# Shaping a minibinder against a DUF3509 domain-containing protein

The target sequence, from a DUF3509 domain-containing protein: MIQNFDFNVAGKTEQLCASLAEDGTRRVFISYADTAKTLVILDATGIIGALKAELEEPDQLIAHAIRKAQNDGLIARAIDSGTIQEASL

The starting design, an 88-residue minibinder: SISKKELINLYKKYIEVAEEEKKKSKDELKRSKVQHRIDIVKSKLSDAEEKPFSKKEIEKQFKSFKRITENPSKLLGVNMEELIRKYQ

A model of the two together, with the target as the first chain:
């Protein structure tokens, strides 16, 4: 499952995409859409309780991960630093 | 210049080779990175099979595909480099 989205930073729009790893790791990868170069890795294995039930669907989990990476400044930091940013959902 | 059918065949070949590379790796992070690339190319393949592409869109997608393959495993780089060079 891939979700494409735009991200605005410093007056420039970057075309990004996100996917849920389907190998059982429950990681969401955010990358540049045109190169697949990884920017952010978000680990969902610690999500429990009512939030886990809400995010059982892959597209809901991916959307949640995108919002968190945007709100926490992880995407901007990855672009600025050139290093992969990692976090827990 | 590359045709839409040729681009679709490149996507299918990439997925095949990348799945084999994934099977060879014991490194969980490497496997996840390869899977993410596979998922991107699978999405592009689905779009190409379901939608009409202009010549301009075909060239745009081929350029994107070349960039995706620039950081390949040894196996991916060898096989895809020869095929891609044909259309450059």

The site combines target strands, carrying Cys17, Ser19, Arg27, Phe29 and Ser31, with loops that include Ile2, Asp23 to Thr25, and Ala33 to Thr38. The binder's second helix lies across the strands, and its third meets the target loop around Asp34. All structures here are computer models, and all effects on binding are predicted from them rather than measured.

## The second helix and the flanking loops

What happens with tyrosine in place of Glu28, which rests against the target's Thr25, and isoleucine in place of Lys33, which grazes its Phe29 and Ile84?

The candidate is predicted to bind more weakly than the starting design, which is kept. No reliable arrangement of the complex emerges, so the cost of trading either charge for a more hydrophobic side chain is unclear.

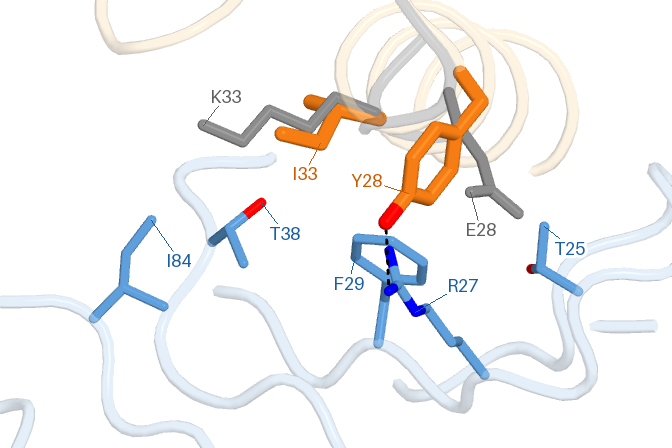
Tyrosine and isoleucine at binder positions 28 and 33, with old side chains gray, new ones orange, and target residues including Thr25, Phe29 and Ile84 blue. Throughout, dashed lines are the polar contacts of just the one model drawn; the text follows the consensus of the predictions, so the two can differ.

How about aspartate in place of Lys44, which brushes the target's Ala33, and leucine in place of Arg67, which forms a salt bridge with its Asp34 and touches its Thr35?

Predicted binding is far weaker, and the binder's placement is uncertain. Leucine cannot form the salt bridge, and the added negative charge may be unwelcome near the target's Asp34.

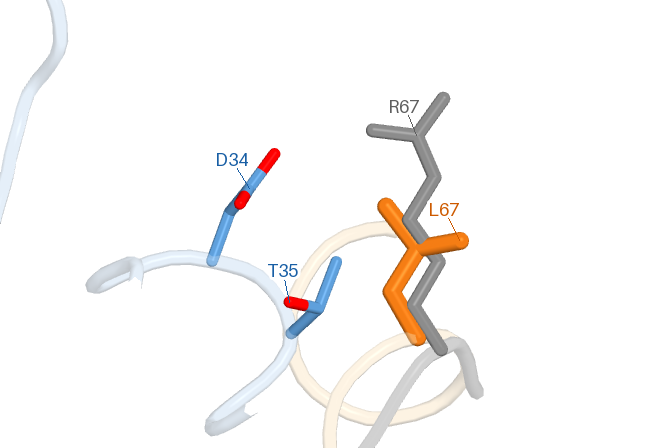
Leucine in place of Arg67, laid onto the earlier pose beside target Asp34 and Thr35.

What comes of tryptophan in place of Leu29, which skims the target's Arg27, Phe29 and Ile41, and tyrosine in place of Ile40, which sits against its Cys17 and Ala36?

This pair is predicted to bind much more weakly. There is no dependable model of its contacts, though either aromatic ring may be too bulky to let the helix lie flat.

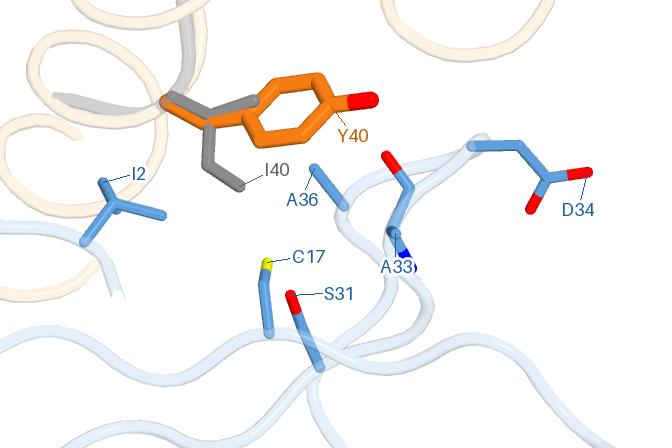
Tyrosine in place of Ile40, overlaid on the earlier pose near target Ile2, Cys17 and Ala36.

What about lysine in place of Glu28, next to the target's Thr25, and valine in place of Arg37, which leans on its Ala36?

Binding is expected to be far weaker, and the complex is poorly defined. Reversing the charge at position 28 could repel the target's nearby Arg27, but the shorter side chain at 37 may also contribute.

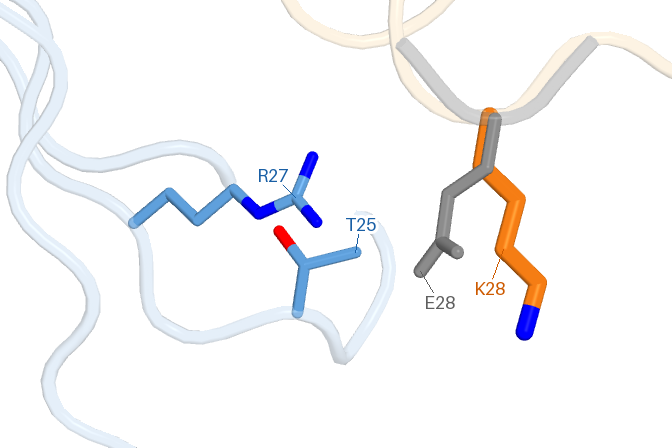
Lysine in place of Glu28, beside target Thr25 and Arg27.

How does the binder fare with tryptophan in place of Lys33, at the fringe of the target's Phe29 and Ile84, and serine in place of Ile68, which covers its Thr35 and Ala36?

It is predicted to bind far more weakly, with no clear docking position. Small, polar serine probably gives up nonpolar contact with the loop, although the tryptophan could be responsible too.

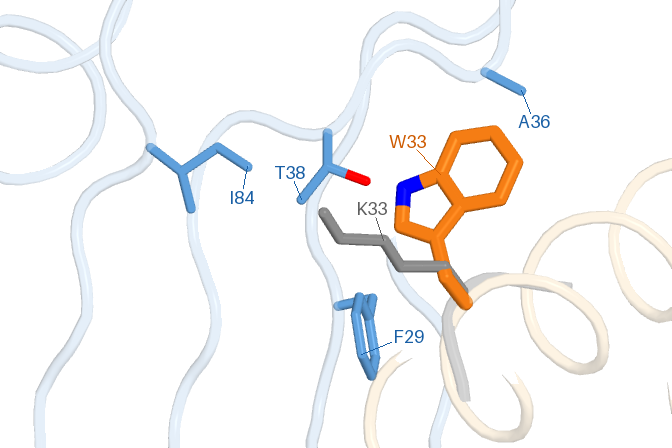
Tryptophan in place of Lys33, superimposed on the earlier pose near target Phe29 and Ile84.

What follows from tryptophan in place of Glu28, against the target's Thr25, and asparagine in place of Lys44, which only just reaches its Ala33?

The candidate is predicted to bind more weakly, and its contacts cannot be assigned reliably. Together with the tyrosine candidate, it hints that a ring is a poor substitute for glutamate at this polar edge.

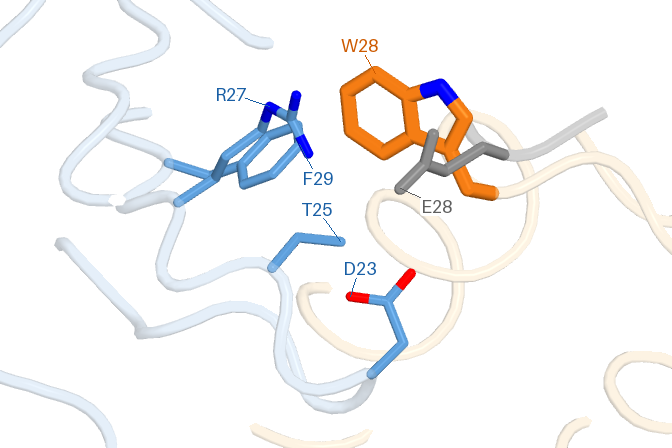
Tryptophan in place of Glu28, near target Asp23, Thr25 and Arg27.

And tryptophan in place of Leu29, loosely touching the target's Arg27, Phe29 and Ile41, with histidine in place of Ser64, which hydrogen-bonds to the backbone of its Asp34?

Much weaker binding is predicted, so the starting design remains the best design so far. The geometry is unresolved, but histidine may not fit where serine approaches the backbone, and tryptophan may crowd the strands.

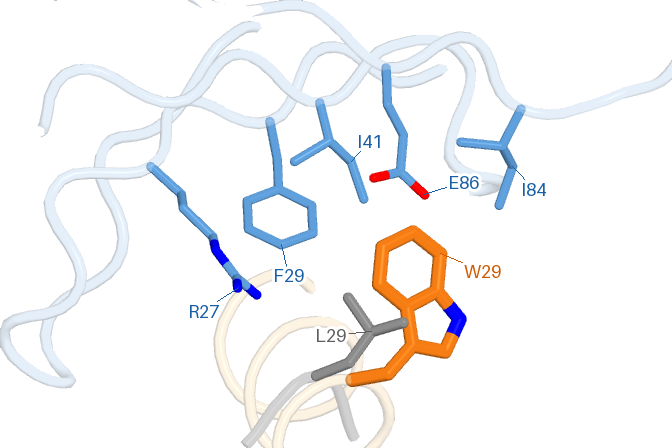
Tryptophan in place of Leu29, among target Arg27, Phe29 and Ile41.

## The Asp23 loop and the patch around Ala36

What happens with glutamine in place of Ser32, which hydrogen-bonds to the target's Asp23 and touches its Phe29, and isoleucine in place of Arg37, against its Ala36?

This candidate is predicted to bind far more tightly and becomes the best design so far. Gln32 lies against the target's Ala21 and Phe29, and hydrogen-bonds to its Arg27 and the backbone of its Asp23 and Thr25. Ile37 keeps the contact with target Ala36. The binder's Glu28 gains hydrogen bonds to target Thr25 and contact with Gly24 beside it, while the binder's Arg67 loses its salt bridge.

Glutamine's longer reach probably lets its amide, both a donor and an acceptor, fasten the loop. Isoleucine may also suit alanine's methyl group, and this candidate cannot separate the two effects.

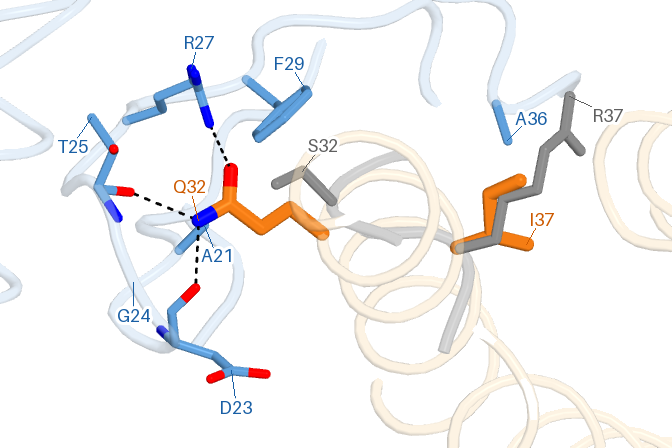
Glutamine in place of Ser32 and isoleucine in place of Arg37, with target Asp23, Thr25, Arg27, Phe29 and Ala36.

On that background, what about valine in place of Ile37, on the target's Ala36, and threonine in place of Ile40, which now meets its Ile2, Cys17 and Ala36?

The pair is predicted to bind far more weakly and yields no trustworthy complex. Both swaps shorten a side chain, and threonine adds a hydroxyl, so this nonpolar patch is probably less well covered.

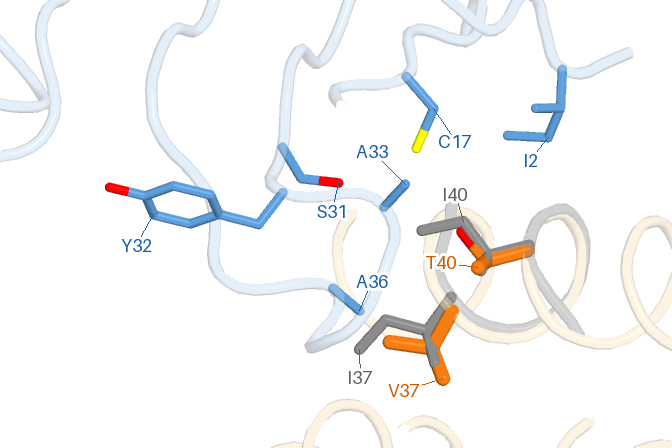
Valine and threonine at binder positions 37 and 40, laid onto the earlier pose by target Ile2, Cys17 and Ala36.

The binder's Glu28 holds the target's Gly24 and Thr25 and forms a salt bridge with its Arg27. What comes of aspartate in place of Glu28, plus glutamate in place of Ile40 on the nonpolar patch?

Computed binding is much weaker, with no settled placement. Aspartate keeps the charge but may fall short of its partners, while burying glutamate against nonpolar groups is likely costly.

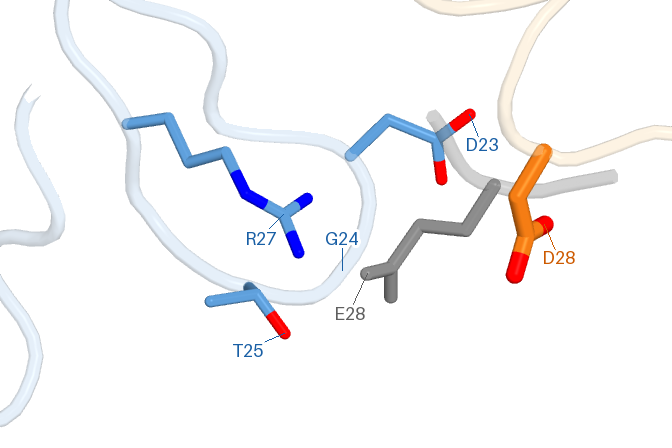
Aspartate in place of Glu28, overlaid on the earlier pose beside target Gly24, Thr25 and Arg27.

## The strand surface around Phe29

What is the effect of serine in place of Gln32, which bonds to the target's Asp23 loop and Arg27, and glutamine in place of Lys33, now resting on its Phe29?

The candidate is predicted to bind far more weakly. Ser32 recovers its hydrogen bond to target Asp23, and both new residues touch target Phe29, but Gln32's wider network is gone. The binder's Glu28 also loses its hydrogen bonds to target Thr25 and sits near the like charge of target Asp23. Since position 33 keeps its contact, the loss of Gln32 is the likelier cause.

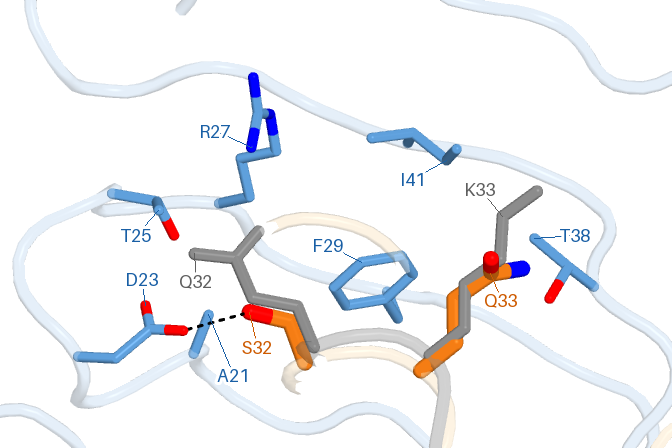
Serine in place of Gln32 and glutamine in place of Lys33, near target Asp23, Thr25 and Phe29.

How about phenylalanine in place of Leu29, which lies on the target's Arg27 and Phe29, and leucine in place of Ile37, on its Ala36?

Far weaker binding is predicted, and no reliable contacts are available to explain it. Both positions stay hydrophobic, which suggests that shape matters at one or both.

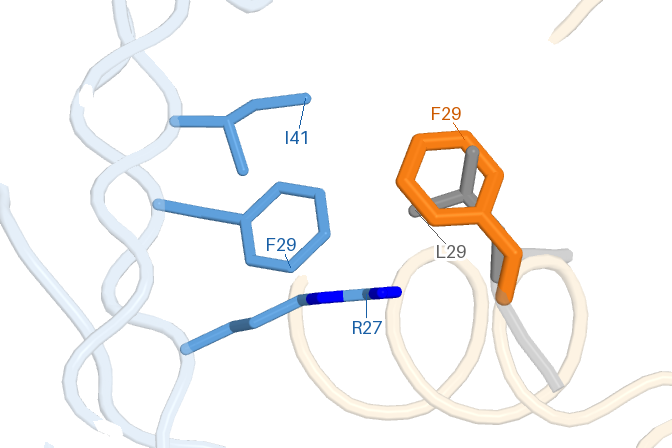
Phenylalanine in place of Leu29, with target Arg27, Phe29 and Ile41.

What results from glutamine in place of Lys33, against the target's Phe29, and leucine in place of Pro72, a third-helix residue with no lasting target contact?

The candidate is predicted to bind more tightly, and both swaps are carried forward. Gln33 still touches target Phe29, while Leu72 finds no regular partner. Elsewhere, the binder's Leu29 gains contact with target Ile41 and its Asn71 hydrogen-bonds to the backbone of target Thr35, though its His36 stops packing against target Ser31.

Replacing proline, which disrupts helical hydrogen bonding, may help position neighbouring Asn71, but neither swap is tested alone. Gln33 is evidently tolerated here, which strengthens the earlier case for Gln32.

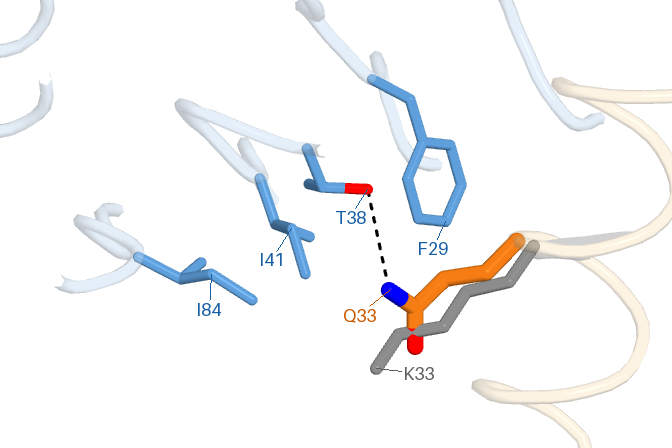
Glutamine in place of Lys33, near target Phe29, Thr38, Ile41 and Ile84.

What about glutamate in place of Leu29, which contacts the target's Arg27, Phe29 and Ile41, and valine in place of His36, which touches its Ala18 and Phe29 and hydrogen-bonds to its Ser19 and Ser31?

This version is predicted to bind much more weakly than the best design so far. Glu29 makes no consistent contact, and Val36 retains only target Phe29. The binder's Glu28 loses its hydrogen bonds to target Thr25, although its Gln32 and Asn71 gain contacts. The loss probably reflects both the missing leucine packing and a valine side chain that cannot bond to the serines.

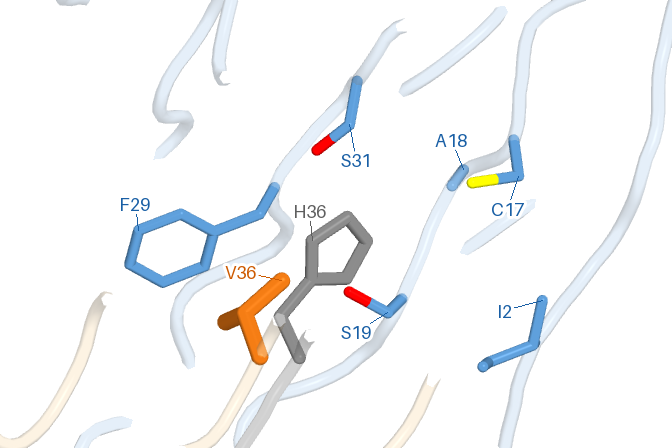
Valine in place of His36, facing target Ala18, Ser19, Phe29 and Ser31.

How does the design respond to tryptophan in place of both Glu28, partner of the target's Thr25 and Arg27, and Ile40, seated on its Ile2, Cys17 and Ala36?

It is expected to bind far more weakly and cannot be placed with confidence. Tryptophan cannot supply the salt bridge at 28 and may overfill the space at 40.

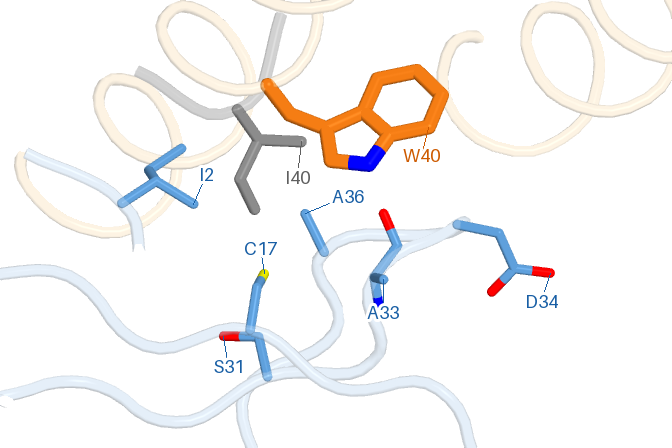
Tryptophan in place of Ile40, beside target Ile2, Cys17 and Ala36.

What happens with phenylalanine in place of Gln33, on the target's Phe29, and serine in place of His36, which links its Ser19 and Ser31?

The prediction is for much weaker binding, without a well-defined complex, and neither swap is kept. Serine is probably too short to span both target hydroxyls, though the new ring may interfere as well.

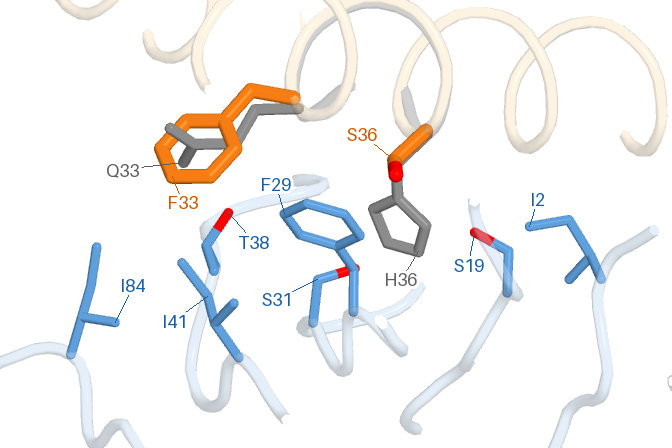
Phenylalanine and serine at binder positions 33 and 36, laid onto the earlier pose near target Ser19, Phe29 and Ser31.

## The whole interface

The best design overall carries Gln32, Gln33, Ile37 and Leu72. Its interface is modelled with confidence, and it is predicted to bind far more tightly than the starting design.

Its sequence: SISKKELINLYKKYIEVAEEEKKKSKDELKRQQVQHIIDIVKSKLSDAEEKPFSKKEIEKQFKSFKRITENLSKLLGVNMEELIRKYQ

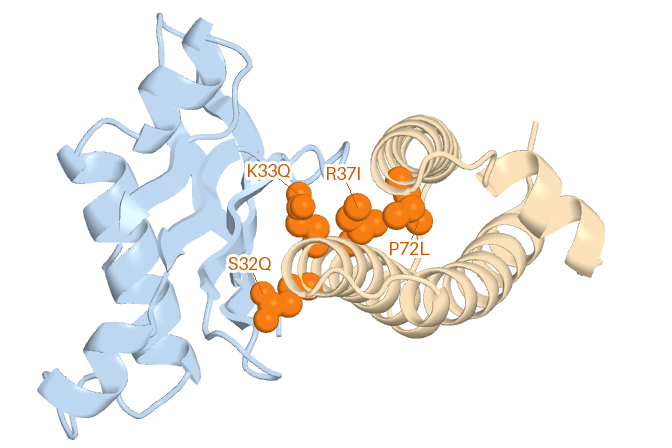
The final complex, with the target pale blue, the binder pale orange and the changed side chains as orange spheres.

At the target's Asp23 loop and Arg27, the predictions favor long polar side chains: glutamate at binder position 28 and glutamine at 32. Over the strands, they favor leucine at 29 and a histidine at 36 that reaches both target serines. Isoleucines at 37 and 40 suit the nonpolar patch around target Ala36.

On the binder's third helix, Ser64 and Asn71 bond to the target backbone, Ile68 supplies packing, and Arg67 again pairs with target Asp34 in the final model. The binder's Gln33 and Leu72 are favored as a pair.

Because every candidate carries two swaps, warnings about single positions are inferences. Still, the predictions argue against aromatic rings at binder positions 28, 29, 33 and 40, polar or charged residues at 40, and shorter side chains at 28, 32 and 36.